Designing a nanobody against a bacterial S23 ribosomal protein

The nanobody covers a helical surface of a bacterial S23 ribosomal protein, where a leucine, a methionine and a histidine lie among acidic and basic side chains. All structures and binding effects here come from computation, not measurement.

Target sequence: MEKIRNFRDLEIWKLGKSIVVDVYRATKGFPKEEIYGLVSQMRRAAVSIPSNIAEGFNRKHNAEYRQFLYVALGSCAELETHVEIAHDLAFVMVAQRDELLERLDHESKMLRNLIKRL

Starting nanobody: QVQLVESGGGLVQPGGSLRLSCAASGFTFSRHYMSWVRQAPGEGFEWVSSIFPSGVKVDGDSAKGRFTTSRDDAKNTLYLQMSNLQPEDTGVYYCATKTRPGRSDAEISWGQGTQVTVSS

In silico complex, binder last:
């Protein structure tokens, strides 16, 4: 039985990273006037998810780890809101919206489960 | 109407391998994330793994290093390749999906399950 010794082995980190990649790809096609608007906000929220998981994992105490996981969870909700808005503005298509929301839902559930165990 | 039919279960010895299939119909398979769930005798349901339309995978603890989930959208089929099976992997294996992708309150559709028995 192997113990997790590197945050790169965490499923929540891997899924979070996959969300980041897809947000960058999806936002490439947004109107140029959104570069400092919705594009910037979506990318920041997406990057925050795996970044906070990694930082929390490296903390000595579970209370600190939990706090970083709550920040990641908040970023999931923020990004879900951005994805809904982007779809309402016709910047993303329904298939892309649906997959991002499903990944964010799965990520949120995994984060909540980990928080409960700490 | 969403229909999911699992197959490929059976009796194997410890250390053996099986490939489970889930034939899907009644929905646009390529738009749905798909999951494998199992239930050991007398126990609750355990999530095994999921795969998204993009091919991104998320594995539960029991699947890591031993099980590989894949999908063939041209055949509307979900697969679970299981290796190094042990007696604790014994149970009924189901495939599952939401009836409406992207909706948090959507119903979950399940297949009838396929029995996997690992015994010496």
């Amino acid at each position: 039985m192997e113990k997790i010794r590197n945050f790169r082995d965490l499923e929540i980190w891997k899924l979070g990273k996959s969300i980041v990649v897809d947000v960058y790809r999806a936002t490439k096609g947004f109107p140029k006037e959104e570069i400092y608007g919705l594009v910037s906000q979506m990318r920041r929220a997406a990057v925050s998810i795996p970044s906070n998981i990694a930082e929390g994992f490296n903390r000595k105490h579970n209370a600190e780890y939990r706090q970083f996981l709550y920040v990641a969870l908040g970023s999931c909700a923020e990004l879900e809101t951005h994805v809904e808005i982007a779809h309402d503005l016709a910047f993303v298509m329904v298939a892309q919206r649906d997959e991002l929301l499903e990944r964010l839902d799965h990520e949120s559930k995994m984060l909540r489960n980990l928080i409960k165990r700490l | 109407q969403v229909q999911l039919v699992e197959s490929g279960g059976g009796l194997v010895q410890p250390g053996g391998s099986l490939r489970l299939s889930c034939a899907a119909s009644g929905f646009t398979f390529s738009r749905h994330y798909m999951s494998w769930v199992r239930q050991a005798p007398g126990e609750g349901f355990e999530w095994v793994s999921s795969i998204f339309p993009s091919g991104v995978k998320v594995d539960g603890d029991s699947a890591k290093g031993r099980f590989t989930t894949s999908r063939d959208d041209a055949k509307n089929t979900l697969y679970l390749q299981m290796s190094n099976l042990q007696p604790e992997d014994t149970g009924v294996y189901y495939c599952a999906t939401k009836t409406r992708p992207g909706r948090s309150d959507a119903e979950i559709s399940w297949g009838q399950g396929t029995q996997v028995t690992v015994s010496s």

Numbering is sequential along each chain, not an antibody scheme, and substitutions are always in the binder. At the start, CDR2 lies across target Leu15, Arg103, His106 and Met110, while CDR1 and CDR3 meet around target Glu102.

Mutant 1. Problem: If the binder carries Y33L and S54D, does its predicted binding get stronger? Solution: Yes, it gets stronger. In CDR1, Leu33 keeps the tyrosine's contact with target Glu102 but leaves target His106, which binder Ser50 now touches and hydrogen-bonds. In CDR2, Asp54 trades serine's hydrogen bonds to target Glu99 and Arg103 for a salt bridge with that arginine, though it sits near target Asp22. Binder Phe52 also reaches target Leu15. Either substitution could be responsible, and both carry forward in the running best.

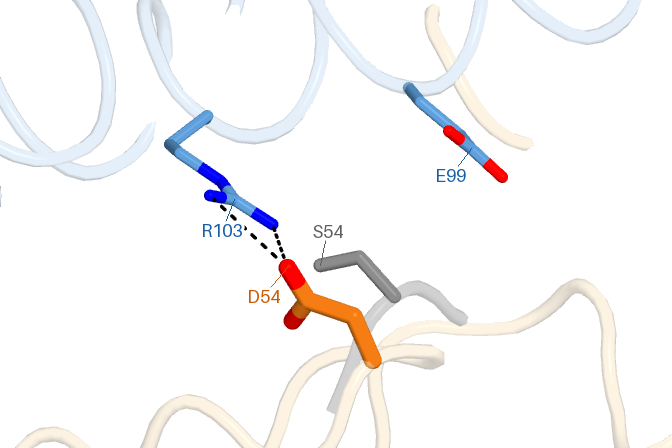
S54D beside target Glu99 and Arg103, with the old side chain gray, the new one orange and target residues blue. Throughout, dashed lines are the polar contacts of just the one model drawn; only those that persist from model to model count as bonds in the text.

Mutant 2. Problem: What do D54S and G102H do to the computed strength of the complex? Solution: They weaken it, so the running best stands. Ser54 recovers its hydrogen bonds but surrenders the salt bridge. In CDR3, His102 keeps glycine's backbone hydrogen bond to target Glu102 and adds contact with target Asp98 and Leu101. Perhaps that extra packing cannot repay the lost charge pair.

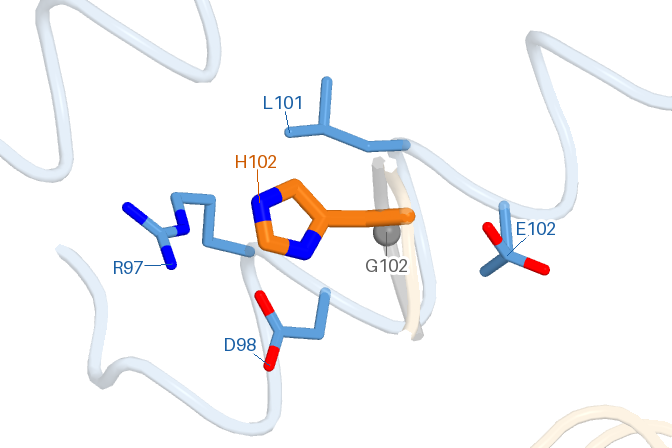
G102H beside target Arg97, Asp98, Leu101 and Glu102.

Mutant 3. Problem: The claim is that V56A with P101D gives a better predicted binder than the running best. Agree or disagree? Solution: Disagree; it is far worse. Binder Val56 only grazes target Leu15 and Arg103, as Pro101 in CDR3 grazes target Asp98 and Glu102. The mutant cannot be placed reliably, so repulsion between Asp101 and those acids remains a guess.

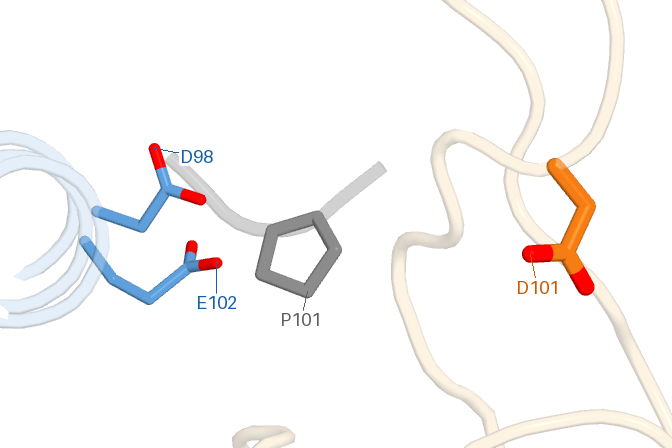
P101D, laid onto the earlier pose, near target Asp98 and Glu102.

Mutant 4. Problem: Do D59K and G102H compromise modelled binding? Solution: Yes, severely. In the running best, Asp59 in CDR2 and Gly102 make backbone hydrogen bonds to target Glu11 and Glu102, respectively. The mutant has no convincing bound arrangement. Charge alone does not explain this, since lysine should suit a neighbouring glutamate.

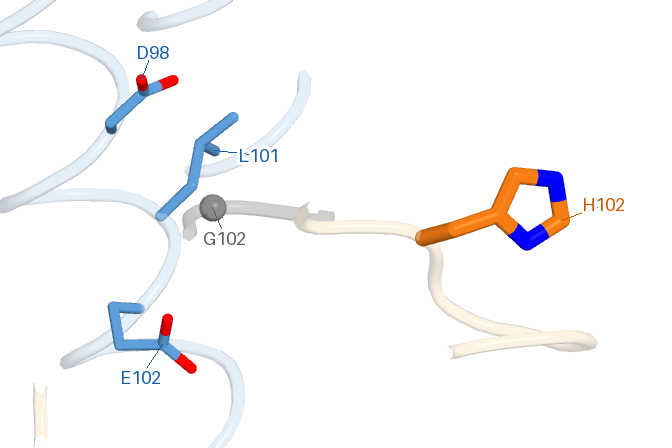
G102H, laid onto the earlier pose, near target Asp98, Leu101 and Glu102.

Mutant 5. Problem: Is predicted binding diminished with L33G and D59K? Solution: Yes, greatly diminished. Gly33 has no side chain to rest against target Glu102, and Lys59 merely brushes target Glu11, without the backbone hydrogen bond. Binder Asp54 also ends up near the like charge of target Glu99. Any of these changes could contribute.

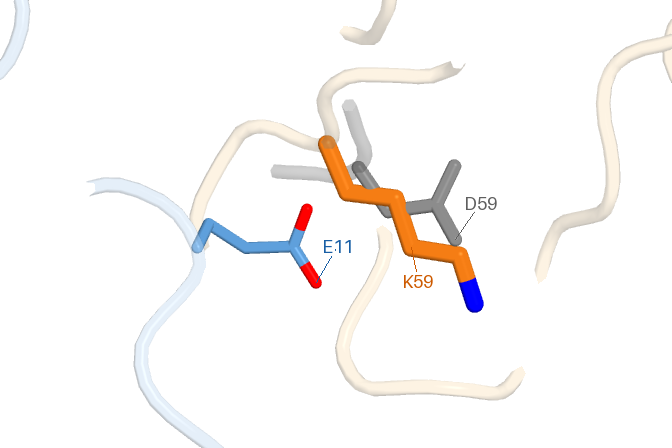
D59K beside target Glu11.

Mutant 6. Problem: If the binder carries F52L and D59K, is it expected to bind more strongly? Solution: No, much more weakly. Binder Phe52 lies at the centre of the site, against target Leu15, Glu102, Arg103 and His106. A smaller leucine may fail to span that surface, but the mutant's placement is uncertain, and Asp59 is replaced too.

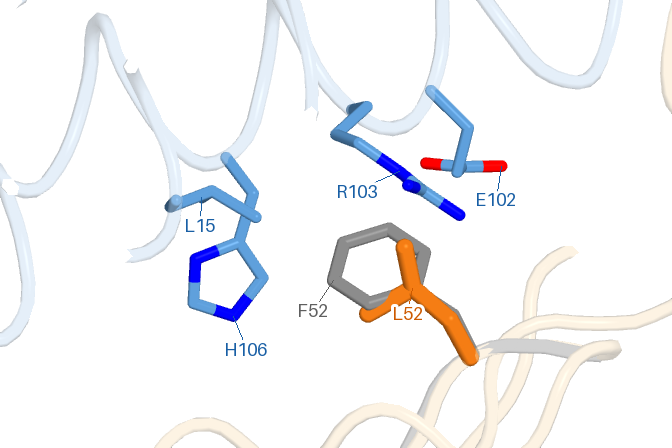
F52L, superimposed on the earlier pose, with target Leu15, Glu102, Arg103 and His106.

Mutant 7. Problem: What do F52Q and V58Q do to the predicted strength of the complex? Solution: They weaken it greatly. In CDR2 of the running best, Phe52 and Val58 together cover target Leu15, His106 and Met110. No dependable structure emerges for the mutant, but polar amides are plausibly poor partners for this largely nonpolar patch.

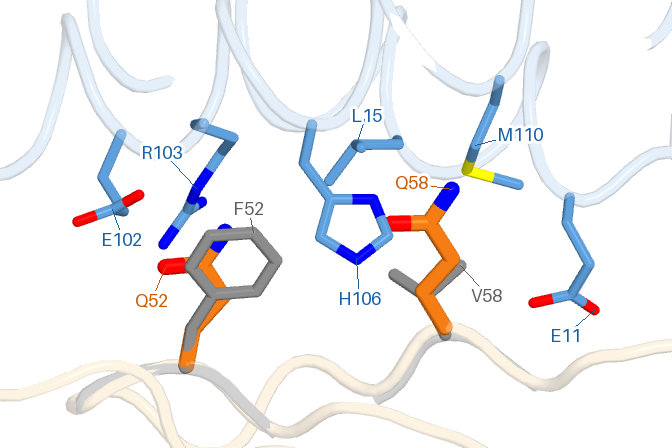
F52Q and V58Q, superimposed on the earlier pose, with target Leu15, Arg103, His106 and Met110.

Mutant 8. Problem: Suppose someone claims that L33G with G102S improves computed binding. Agree or disagree? Solution: Disagree; it is far worse. Glycine removes the side chain that meets target Glu102, while serine may restrict the CDR3 backbone that hydrogen-bonds to the same glutamate. Both holds could suffer, though the new contacts cannot be established.

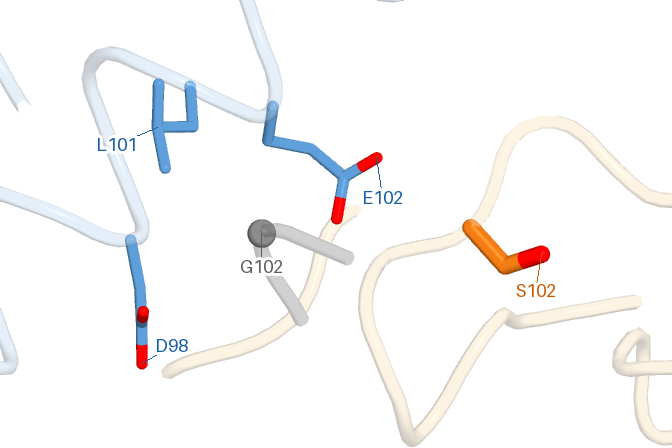
G102S, laid onto the earlier pose, near target Asp98, Leu101 and Glu102.

Mutant 9. Problem: Tell me, do K57N and G102V compromise predicted binding? Solution: Yes, it is compromised. Position 57 in CDR2 skims target Glu11 with either side chain. Val102 loses the backbone hydrogen bond to target Glu102 and only brushes target Asp98. Binder Phe52 and Val58 also slip off target Glu102 and His106, respectively. Branched valine may fit the loop poorly and shift the binder.

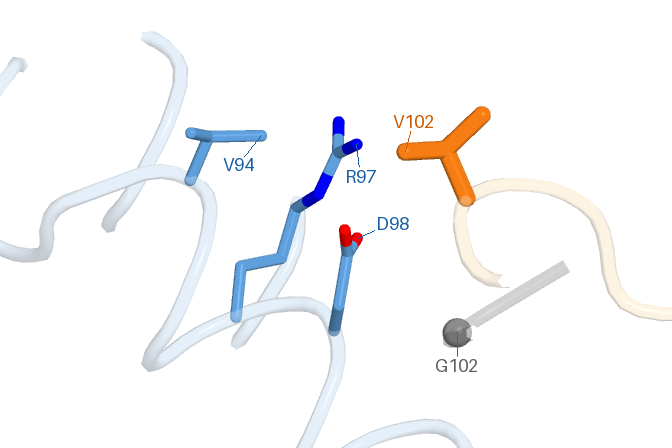
G102V near target Val94, Arg97 and Asp98, with the old binder laid onto the new pose.

Mutant 10. Problem: Is modelled binding diminished with K98L and P101N? Solution: Yes, sharply. Lys98 in CDR3 forms salt bridges with target Glu102 and Asp105, which leucine cannot do. Binder Pro101 makes little contact but may stiffen the loop. With no trustworthy placement of the mutant, the lost charge is only a likely cause.

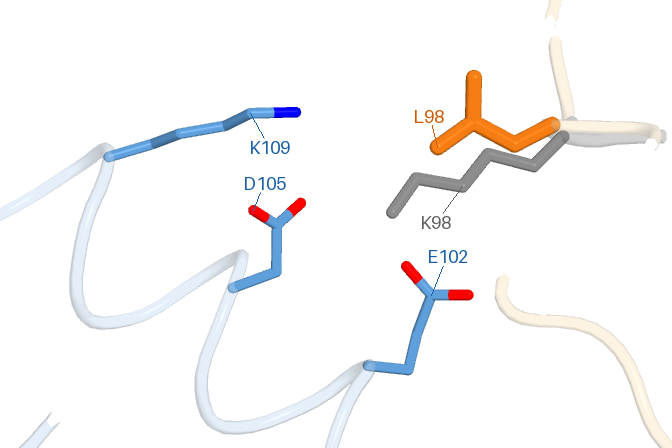
K98L, laid onto the earlier pose, near target Glu102, Asp105 and Lys109.

Mutant 11. Problem: If the binder carries D54W and P101R, does computed binding get stronger? Solution: No, it weakens greatly instead. Bulky, neutral tryptophan cannot replace the salt bridge from Asp54 to target Arg103. Arg101 might seem suited to the target acids beside the proline, but the mutant yields no reliable complex in which to check.

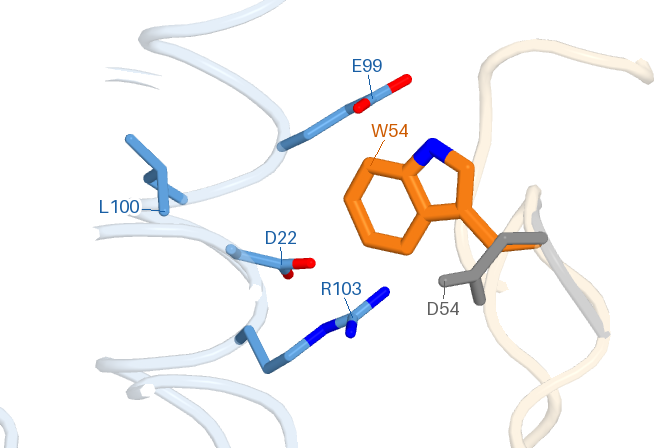
D54W, superimposed on the earlier pose, with target Asp22, Glu99, Leu100 and Arg103.

Mutant 12. Problem: What do L33F and D59N do to the modelled strength of the complex? Solution: They weaken it. Asn59 preserves the backbone hydrogen bond to target Glu11. Phe33 keeps target Glu102 and reaches target His106, but the binder's framework Trp47 and its Val58 both lose that histidine. A ring at position 33 may displace better partners.

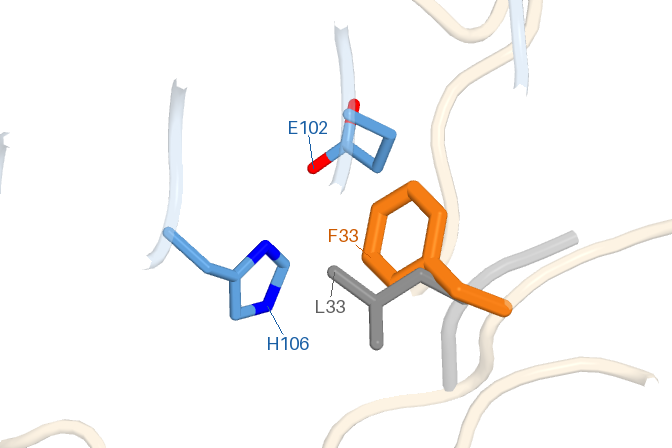
L33F beside target Glu102 and His106.

Mutant 13. Problem: The claim is that S50A with F52L beats the running best in predicted binding. Agree or disagree? Solution: Disagree; it falls far short. Alanine lacks the hydroxyl that lets Ser50 in CDR2 hydrogen-bond to target His106, and Leu52 lacks the ring that lies against it. The bound geometry is unresolved, but both changes probably loosen the hold on this histidine.

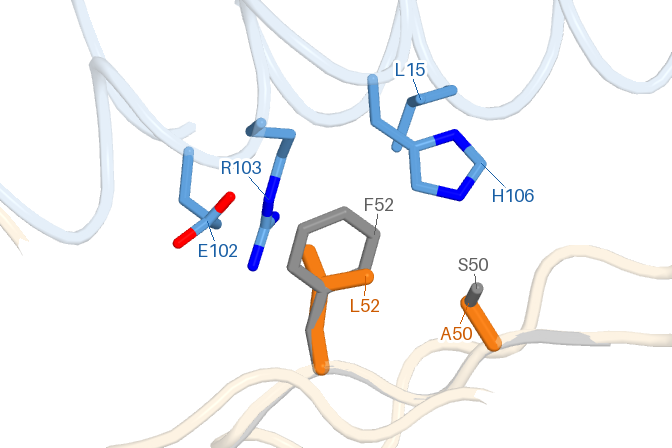
F52L and S50A, laid onto the earlier pose, near target Leu15, Glu102, Arg103 and His106.

Mutant 14. Problem: Do K98L and S104E compromise computed binding? Solution: Yes, badly. The salt bridges of binder Lys98 are again impossible, and Ser104 in CDR3, which lightly touches target Asp105, becomes an acid itself. A more negative loop probably suits this acidic stretch poorly, although no firm structure shows it.

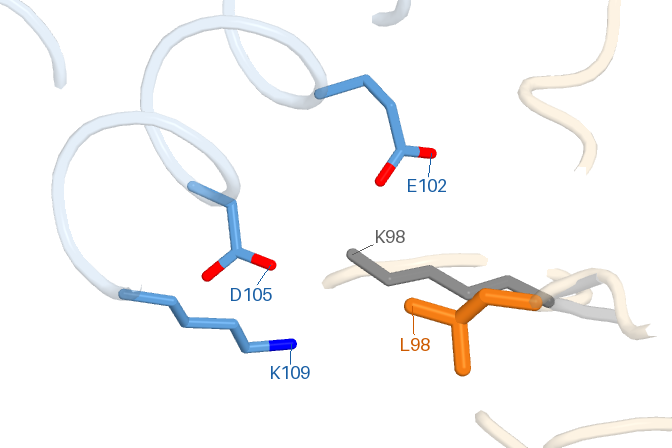
K98L, superimposed on the earlier pose, with target Glu102, Asp105 and Lys109.

Mutant 15. Problem: Is predicted binding diminished with V56F and R100I? Solution: No; it is enhanced. Where Val56 in CDR2 hardly reaches the target, Phe56 lies against target Lys14, Leu15 and Ser18. Position 100 in CDR3 makes no lasting contact before or after, so the ring is the likelier cause, though it is not tested alone. The gain comes despite binder Asp59 nearing the like charge of target Glu11. Both substitutions join the running best.

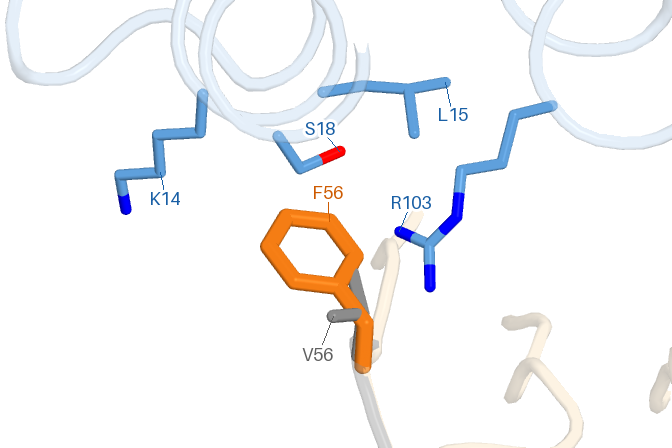
V56F beside target Lys14, Leu15, Ser18 and Arg103.

Mutant 16. Problem: If the binder now carries D54R and G102M, does modelled binding get stronger? Solution: No, it becomes much weaker. Arg54 gains a salt bridge with target Glu99 but puts a positive charge beside target Arg103, the aspartate's former partner. Met102 keeps the backbone hydrogen bond and adds packing against target Arg97, Asp98 and Leu101. The charge reversal plausibly outweighs these additions.

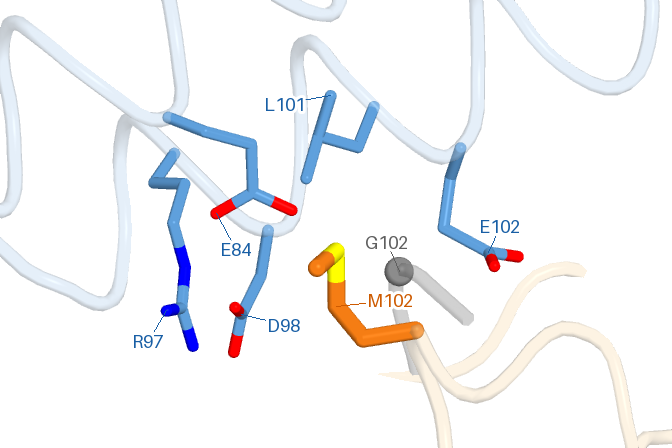
G102M beside target Glu84, Arg97, Asp98, Leu101 and Glu102.

Mutant 17. Problem: What do S50H and F56Y do to the computed strength of the complex? Solution: They weaken it greatly. Histidine may crowd the spot where the small Ser50 meets target His106, and tyrosine adds a hydroxyl to the ring lying against target Leu15. The mutant's position is too uncertain to distinguish these explanations.

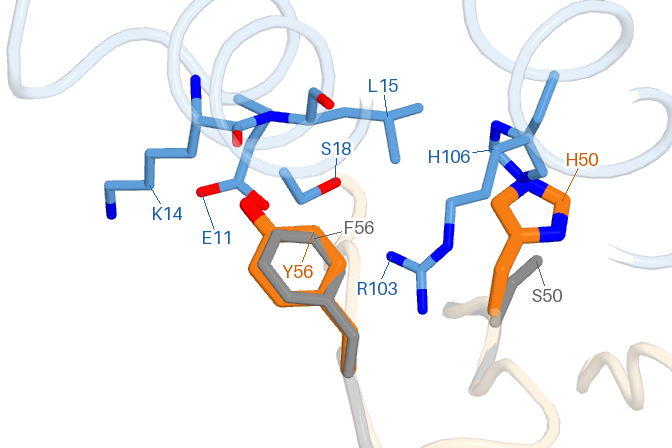
F56Y and S50H, laid onto the earlier pose, near target Lys14, Leu15, Ser18 and His106.

Mutant 18. Problem: Someone claims that K57Y with V58L makes a better predicted binder. Agree or disagree? Solution: Disagree; it is worse. Tyr57, like the lysine, only skims target Glu11. Leu58 retains target Leu15 and His106 but exchanges target Met110 for Glu11. Trading a nonpolar partner for a charged one may explain the decline.

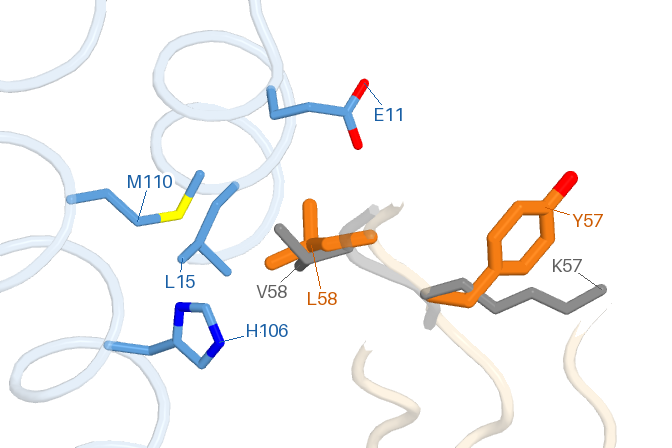
V58L and K57Y beside target Glu11, Leu15, His106 and Met110.

Mutant 19. Problem: Is expected binding diminished with L33I and F52L? Solution: Yes, greatly. Isoleucine reshapes the side chain facing target Glu102, and Leu52 again removes the central ring. Every mutant lacking Phe52 fails to settle convincingly on the target, which suggests that the ring matters, though it is never replaced alone.

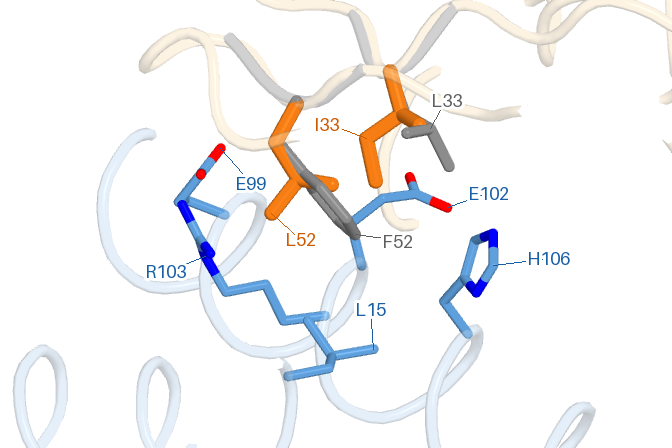
F52L and L33I, superimposed on the earlier pose, with target Leu15, Glu102, Arg103 and His106.

The best design overall is mutant 15, carrying Y33L, S54D, V56F and R100I. It is predicted to bind far better than the start, and its interface is modelled with confidence.

Final nanobody: QVQLVESGGGLVQPGGSLRLSCAASGFTFSRHLMSWVRQAPGEGFEWVSSIFPDGFKVDGDSAKGRFTTSRDDAKNTLYLQMSNLQPEDTGVYYCATKTIPGRSDAEISWGQGTQVTVSS

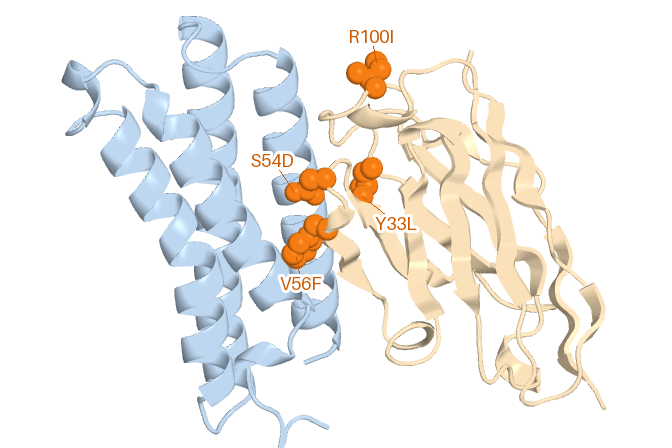
The final complex, with the target pale blue, the binder pale orange and side chains that differ from the start as orange spheres.

What, then, does this target want? Since substitutions come in pairs, the lessons for single positions are inferences. The predictions favor nonpolar cover from CDR2: Phe52 over target Leu15 and His106, Phe56 against target Lys14, Leu15 and Ser18, and Val58 reaching target Met110 alongside framework Trp47. They favor a small hydrogen-bonding Ser50 next to target His106, and Leu33 against target Glu102. Around this core they favor matched charges, with binder Asp54 facing target Arg103 and binder Lys98 facing target Glu102 and Asp105, plus the backbone hydrogen bonds of binder Asp59 and Gly102.

The predictions argue against shrinking the core side chains or making them polar, giving up the salt bridges, placing lysine at binder position 59, or crowding target His106. They also give no support for a side chain at binder position 102, even when it adds contact with the target.